The target is a bacterial DUF4242 domain-containing protein.

Target sequence: MPRYLIERDLPGAANLTTEDLAKIARTSNDAVASLGVPYTWVTSYVAGDKIYCVHEAQDAETIREHARRGGFPCTLVAEVTNEFGPQTADLMPAR

Starting nanobody sequence: EVQLVESGGGVVQPGGSLRLSCAASGFTFDDYMMSWVRQAPGKGPEWVSSINPVISYALYADSVKGRFTISRDNSKNTLYLQMNSLRPEDTALYYCARDRFGPGPEFLDYSSQGTLVTVSS

The two are predicted to dock like this:
Amino acid sequence: MPRYLIERDLPGAANLTTEDLAKIARTSNDAVASLGVPYTWVTSYVAGDKIYCVHEAQDAETIREHARRGGFPCTLVAEVTNEFGPQTADLMPAR
Amino acid sequence: EVQLVESGGGVVQPGGSLRLSCAASGFTFDDYMMSWVRQAPGKGPEWVSSINPVISYALYADSVKGRFTISRDNSKNTLYLQMNSLRPEDTALYYCARDRFGPGPEFLDYSSQGTLVTVSS
Repeated sequence: MPRYLIERDLPGAANLTTEDLAKIARTSNDAVASLGVPYTWVTSYVAGDKIYCVHEAQDAETIREHARRGGFPCTLVAEVTNEFGPQTADLMPAR
Repeated sequence: EVQLVESGGGVVQPGGSLRLSCAASGFTFDDYMMSWVRQAPGKGPEWVSSINPVISYALYADSVKGRFTISRDNSKNTLYLQMNSLRPEDTALYYCARDRFGPGPEFLDYSSQGTLVTVSS
């Protein structure tokens, strides 16, 4: 199932408390359950005035419908086409 | 028991402003998304706006974007709709509702009785 990176512009996001995040998470989980289609919320990061989320769904419209149901900003929805990290260098050993 | 009581309707001229209020009781207000819905004479319900309970993020119907502002005060269990630049087509019965999932009247579980807003010369 395609993986998406979602950027959410949310002024004041850095001030969200652990209790606030728990309520947001409950809303998100309920919205996921309501969609009636395969959907996975993988993780989210609060960074400055933004929240970055990683979700898996069939298409970007499903990602946007989740945002509408949860009342979440949905500034950018981008399909993750590749992932790499420090270990990726090992696929092409130095000669 | 869940109660929603709205106020602030009335008659205004085109270009005027009104502020609607909706007082909530009988449930934990700050756990629920809240919405405004309107029904013009002879038409079905039209979703106007919703506001997230935690992040204060708001959603608007295209017909009201830039003119209407939804807000909430969780410490007073009160929902607001500031309506600016009113047009005759905004004439409707306006009611507030407790919402399960954002846009669309099919997700509402409790609603107020409504307050009439009339925009005419």

Every structure here is computed, and every verdict on binding comes from a prediction of the interface rather than a measurement.

The first trial is Val54→Met, in the binder's CDR2 (numbering runs sequentially along each chain). The valine rests against Asp20, Lys23 and Ile24 on a target helix. The predicted affinity conferred by Val54→Met falls far below that of the running best, here the starting design. The variant has no reliable pose, so its contacts cannot be read. Probably a short, branched side chain fits against this helix, while the longer methionine lacks room.

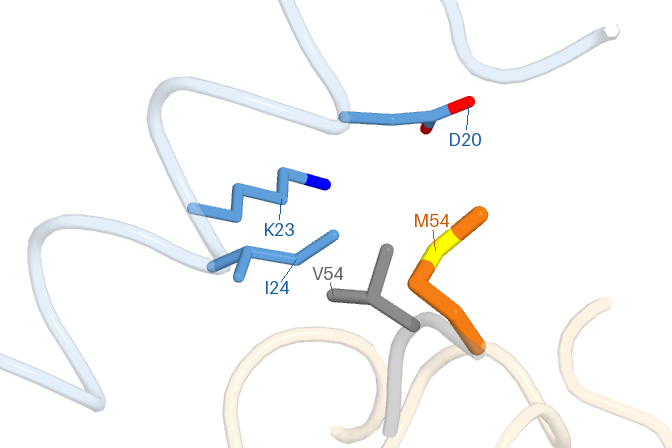
Val54→Met overlaid on the earlier pose beside target Asp20, Lys23 and Ile24, with the old side chain gray, the new one orange and target residues blue. In every panel, a dashed line is a polar contact in that particular model; the text follows the consensus of the predictions, so the two can differ.

Arg100→Lys alters a CDR3 residue that only grazes target Arg69. With the lysine in place, predicted binding is about the same as for the running best, and the mutation is not kept. Lysine brushes Arg69 just as lightly, and swapping one long cation for another at so marginal a contact presumably changes little.

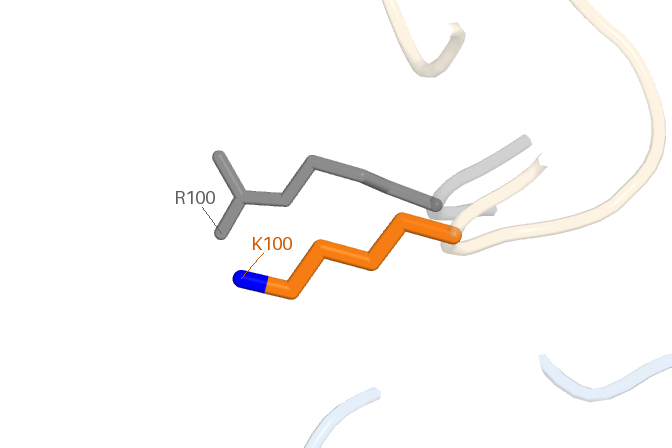
Arg100→Lys, with no target residue near enough to be drawn.

Ser56→Gly removes a CDR2 side chain that has no stable contact with the target. The mutation makes predicted binding stronger, and this variant becomes the running best. Gly56 makes no stable contact either, but binder Asn52 now lies against target Gly71. The effect looks indirect: glycine allows backbone angles that are costly for serine, which may let the loop settle closer.

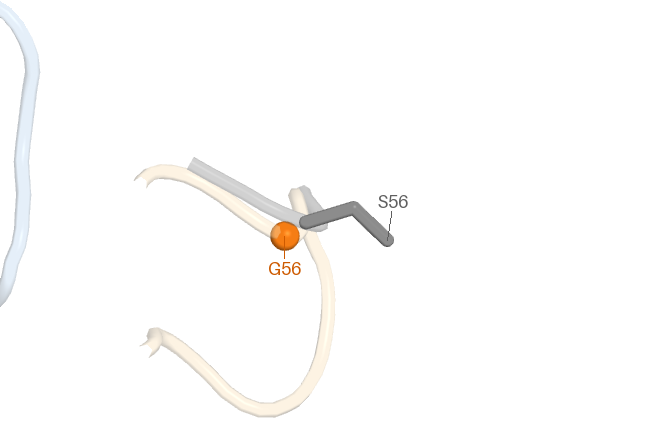
Ser56→Gly, with no target residue within drawing distance.

Asn52→Tyr replaces that CDR2 asparagine, which both touches target Gly71 and hydrogen-bonds to the backbone of Gly70 and Gly71. Computed binding after the mutation is far worse than that of the running best. No dependable pose emerges. Glycines leave the target's main chain exposed to a close polar partner, and a bulky ring probably cannot occupy the amide's place or reproduce its bonds.

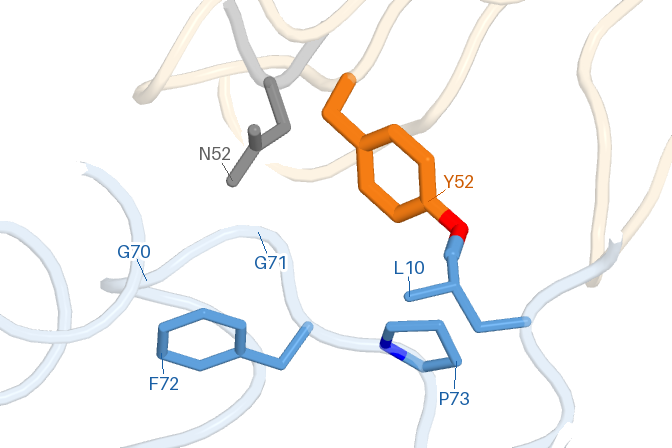
Asn52→Tyr with target Leu10 and the stretch from Gly70 to Pro73.

Tyr57→Asn changes the CDR2 residue whose ring lies across the target loop of Gly71, Phe72 and Pro73. The variant shows greatly reduced binding in the prediction and cannot be placed with confidence. Asparagine is small and polar, so it likely gives up the broad, flat surface that suits this largely nonpolar loop.

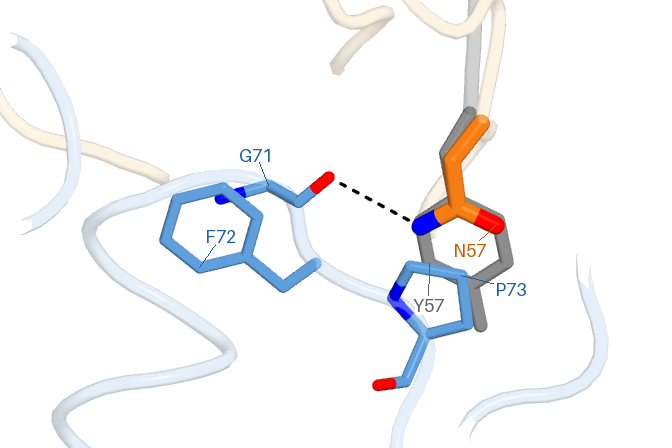
Tyr57→Asn beside target Gly71, Phe72 and Pro73.

Leu59→Tyr lies on the strand leaving the CDR2 loop, where the leucine leans on target Arg68. It seems from the model that this variant binds about as strongly as the running best, so leucine stays. The tyrosine reaches target Ala67, Arg68 and Gly71 and hydrogen-bonds to the backbone of Phe72. Elsewhere, binder Asp30 gains a salt bridge to target Lys23, and binder Met33 meets target Gly71. The contacts do not explain why these additions bring no benefit.

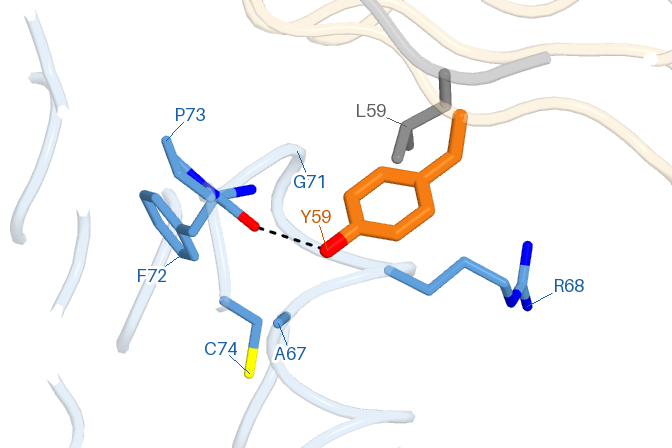
Leu59→Tyr with target Ala67, Arg68 and Gly71 through Cys74.

Leu59→Lys puts a charge in place of the same leucine against target Arg68. The expected affinity conferred by the lysine trails that of the running best by a wide margin. There is no trustworthy pose to inspect, but repulsion between the lysine and the target's arginine is a plausible cause.

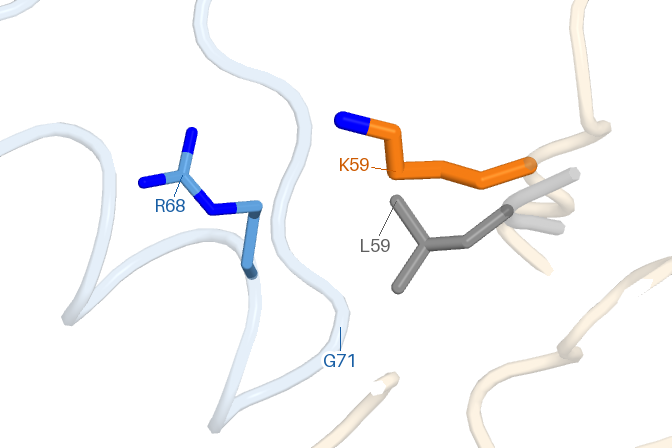
Leu59→Lys beside target Arg68 and Gly71.

The next trial combines Met33→Tyr + Tyr57→Val + Leu59→Ser. Met33, in CDR1, touches target Gly70, while Tyr57 covers target Gly71 to Pro73 and Leu59 meets target Arg68. With all three in place, modelled binding is much weaker than for the running best, and the pose is uncertain. Added bulk at 33 could crowd the target, and smaller residues at 57 and 59 could lose packing, but their shares cannot be separated.

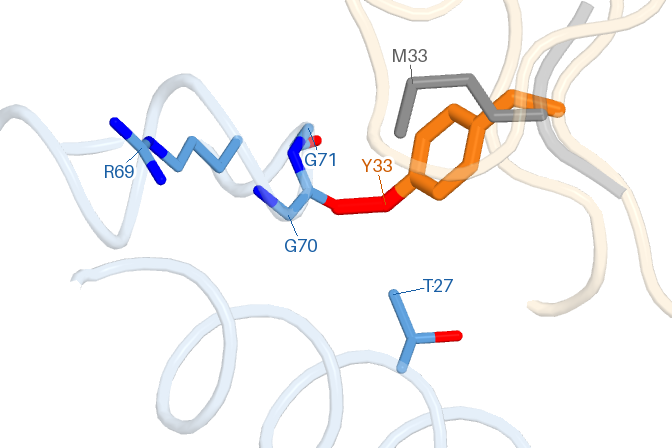
Met33→Tyr, from the triple mutation, with target Thr27, Arg69, Gly70 and Gly71.

Asn52→Arg returns to the amide that bonds to the backbone of target Gly70 and Gly71. It makes predicted binding much weaker, leaving no convincing pose. Arginine can donate hydrogen bonds, but it is probably too long for this spot, and it brings positive charge toward target Arg68 and Arg69.

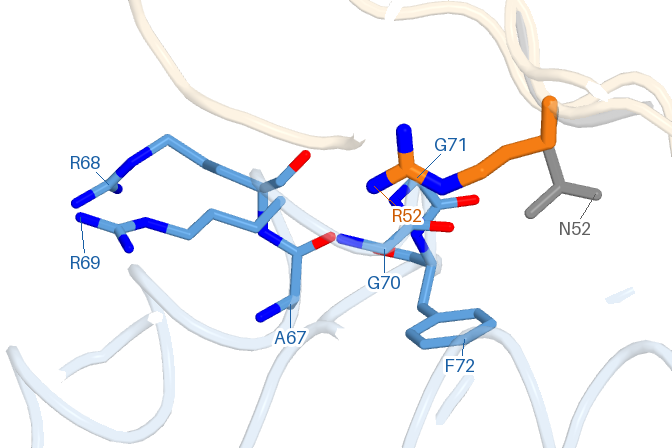
Asn52→Arg overlaid on the earlier pose, with target Ala67 through Phe72.

Tyr57→Arg exchanges the ring on target Gly71, Phe72 and Pro73 for a long, charged chain. Predicted binding after this mutation is far worse than that of the running best, and the complex is poorly defined. Taken with the asparagine result, this suggests that the site needs a largely nonpolar face and that size alone is insufficient.

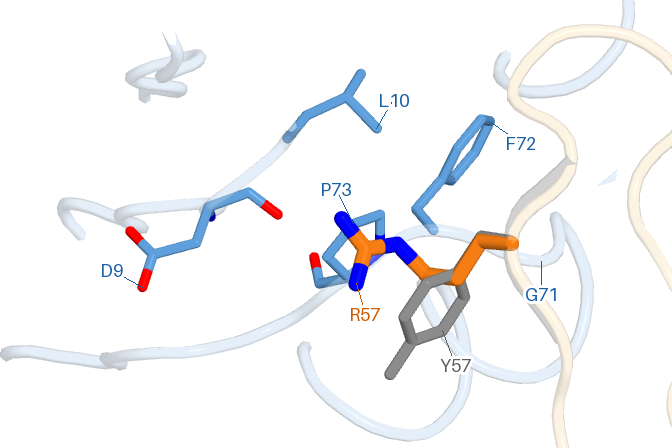
Tyr57→Arg overlaid on the earlier pose, with target Asp9, Leu10 and Gly71 through Pro73.

Asn52→Leu sets a nonpolar side chain of similar size where the amide meets target Gly70 and Gly71. The variant shows sharply reduced computed binding, with no reliable placement. Since leucine roughly preserves the shape, the likely loss is the hydrogen bonding, which would leave the target's backbone groups without a partner.

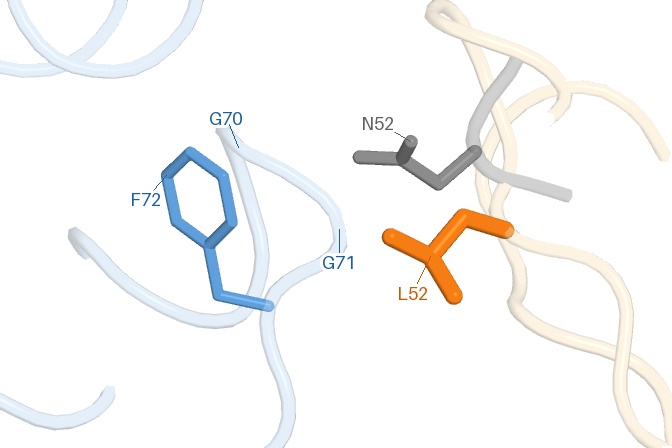
Asn52→Leu beside target Gly70, Gly71 and Phe72.

Asn52→Pro replaces the same partner of target Gly70 and Gly71 with a rigid ring. The variant appears in the prediction to bind far less strongly than the running best, and it finds no settled pose. Proline has no hydrogen bond donor and may also distort the start of the CDR2 loop.

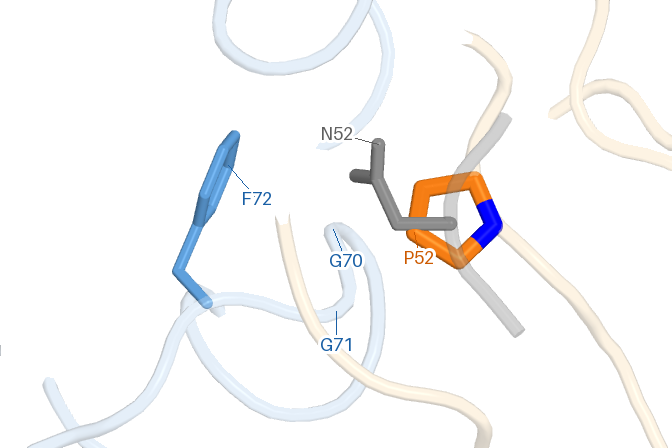
Asn52→Pro beside target Gly70, Gly71 and Phe72.

Leu59→Gln brings a neutral amide to the position where leucine rests on target Arg68. The predicted affinity conferred by Leu59→Gln exceeds that of the running best, and it is carried forward with Gly56. Glutamine keeps the packing against Arg68 and adds a hydrogen bond to that residue's backbone. It probably gains by supplying a well-placed polar group without the positive charge of lysine.

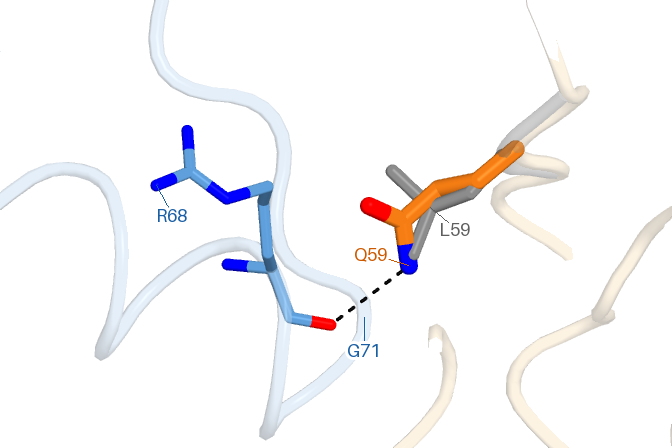
Leu59→Gln beside target Arg68 and Gly71.

Tyr57→Phe takes the hydroxyl off the ring covering target Gly71, Phe72 and Pro73. With phenylalanine in place, modelled binding is about the same as for the running best, and tyrosine is retained. The new ring covers the same residues, which suggests that the aromatic face does the work and the hydroxyl adds little.

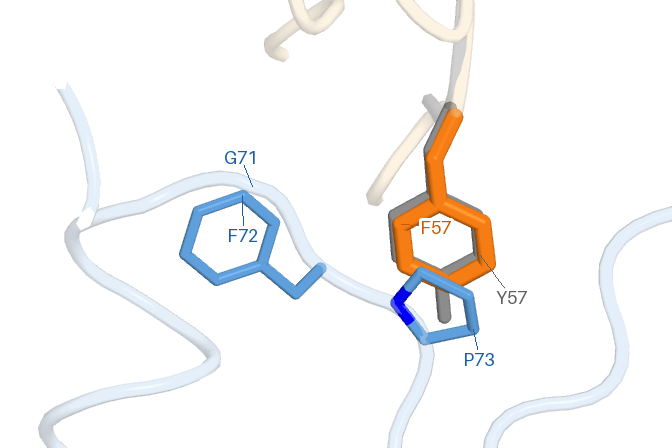
Tyr57→Phe against target Gly71, Phe72 and Pro73.

Asp30→Ser + Asn52→Gln + Pro105→Ile changes one residue in each CDR. Binder Asp30 and Pro105 have no lasting target contact, while Asn52 bonds to the backbone of target Gly70 and Gly71. Computed binding after these mutations is better than that of the running best, and all three are kept.

Ser30 just brushes target Lys23, and Ile105 has no steady contact. Gln52 still bonds to the Gly70 backbone and lies against Gly71, though the hydrogen bond to Gly71 is gone. Binder Met33 loses its contact with target Gly70, while binder Gly102 gains a main-chain hydrogen bond with the backbone of target Arg69. Keeping an amide probably explains why glutamine is tolerated at 52. The gain may reflect a small reseating of CDR3, but no single mutation can be credited.

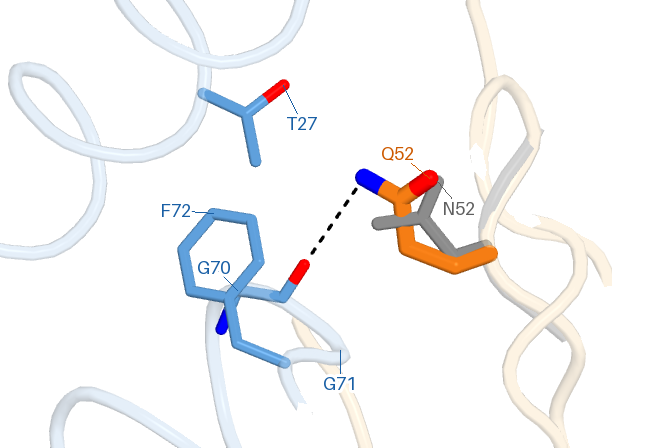
Asn52→Gln, from the triple mutation, with target Thr27, Gly70, Gly71 and Phe72.

Next comes Ser30→Asp + Ile55→Asn + Tyr57→Phe. Ser30 grazes target Lys23, Ile55 in CDR2 nestles among target Leu10, Ile24 and Phe72, and Tyr57 covers target Gly71 to Pro73. The variant shows greatly reduced predicted binding and has no dependable pose. Aspartate at 30 and phenylalanine at 57 are each tolerated in earlier designs, so suspicion falls on putting a polar asparagine into a hydrophobic patch, though this trial does not isolate it.

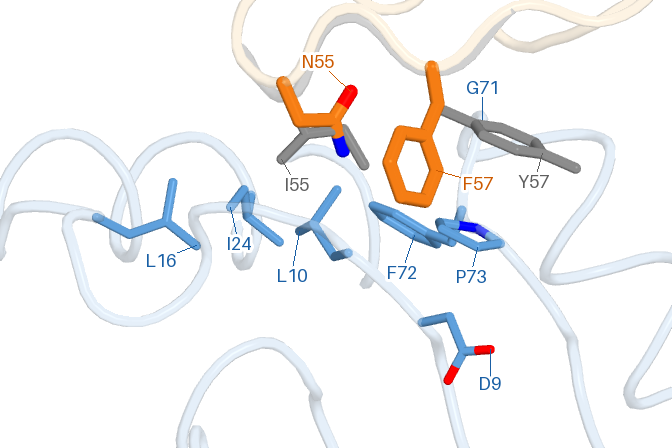
Ile55→Asn + Tyr57→Phe overlaid on the earlier pose, with target residues including Leu10, Leu16, Ile24, Phe72 and Pro73.

Asp31→Asn + Tyr57→Phe + Arg100→Met alters a CDR1 salt bridge to target Lys23, the ring on target Gly71 to Pro73, and a CDR3 arginine that now has no steady target contact. It seems from the model that this variant binds far less strongly than the running best, and its placement is unresolved. Losing the salt bridge is an obvious candidate, but Arg100 could also help shape CDR3, and the two effects cannot be told apart.

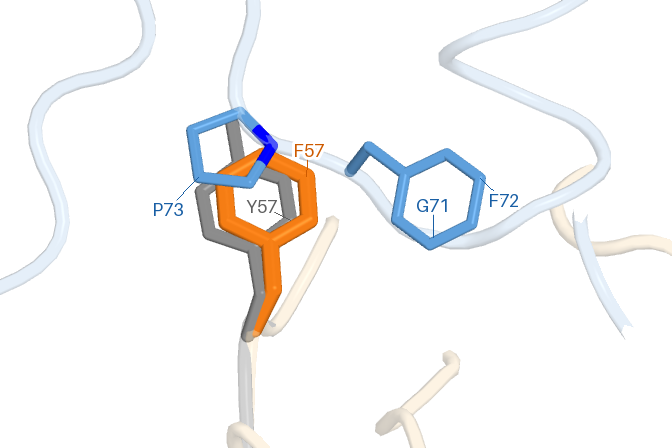
Tyr57→Phe, from the triple mutation, overlaid on the earlier pose with target Gly71, Phe72 and Pro73.

Gln59→Leu restores the original residue where glutamine hydrogen-bonds to the backbone of target Arg68. The predicted affinity conferred by this reversal trails far behind that of the running best, so glutamine stays. Leucine only skims target Arg68 and Gly71, and binder Tyr57 loses its packing on Gly71. The hydrogen bond may therefore also help hold the neighbouring ring against the target.

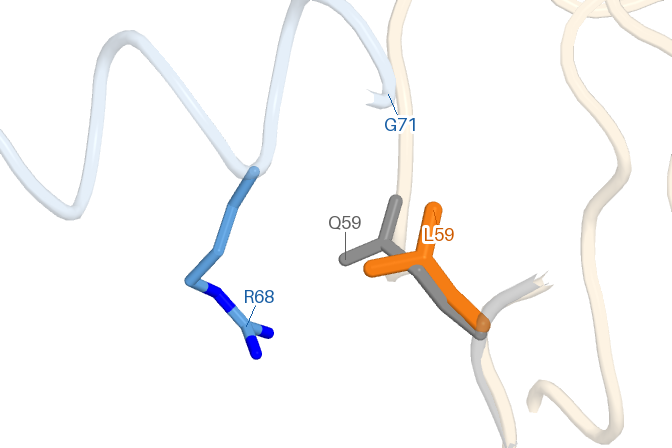
Gln59→Leu beside target Arg68 and Gly71.

The best design overall carries Asp30→Ser + Asn52→Gln + Ser56→Gly + Leu59→Gln + Pro105→Ile. It is predicted to bind far better than the starting nanobody, and its interface is modelled with confidence.

Final sequence: EVQLVESGGGVVQPGGSLRLSCAASGFTFSDYMMSWVRQAPGKGPEWVSSIQPVIGYAQYADSVKGRFTISRDNSKNTLYLQMNSLRPEDTALYYCARDRFGPGIEFLDYSSQGTLVTVSS

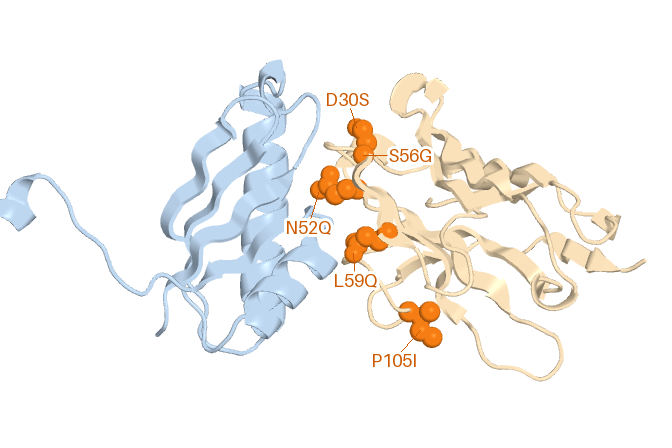
The whole final complex, with the target pale blue, the binder pale orange and the side chains that differ from the start as orange spheres.

For this target, the predictions favor a binder that combines close nonpolar packing with hydrogen bonds to exposed backbone. CDR2 supplies much of the packing: a compact Val54 against target Asp20, Lys23 and Ile24, a hydrophobic Ile55 among target Leu10, Ile24 and Phe72, and tyrosine or phenylalanine at 57 across target Gly71 to Pro73. Glycine is preferred to serine at 56. Neutral amides suit the backbone contacts, with asparagine or glutamine at 52 for target Gly70 and glutamine at 59 for target Arg68.

Around this core, the favored design keeps an acidic Asp31 paired with target Lys23. In CDR3, Phe101 lies on target Asp30, Ala31, Ser34 and Arg69, Gly102 bonds to the Arg69 backbone, and Pro103 and Phe107 rest on target Arg68 and Arg69 respectively, although no trial tests these four binder positions.

The predictions argue against methionine at 54, against aromatic, nonpolar or cationic replacements for the amide at 52, against losing the ring at 57, and against lysine or a return to leucine at 59. Less directly, they discourage making position 55 polar or removing the charge at 31.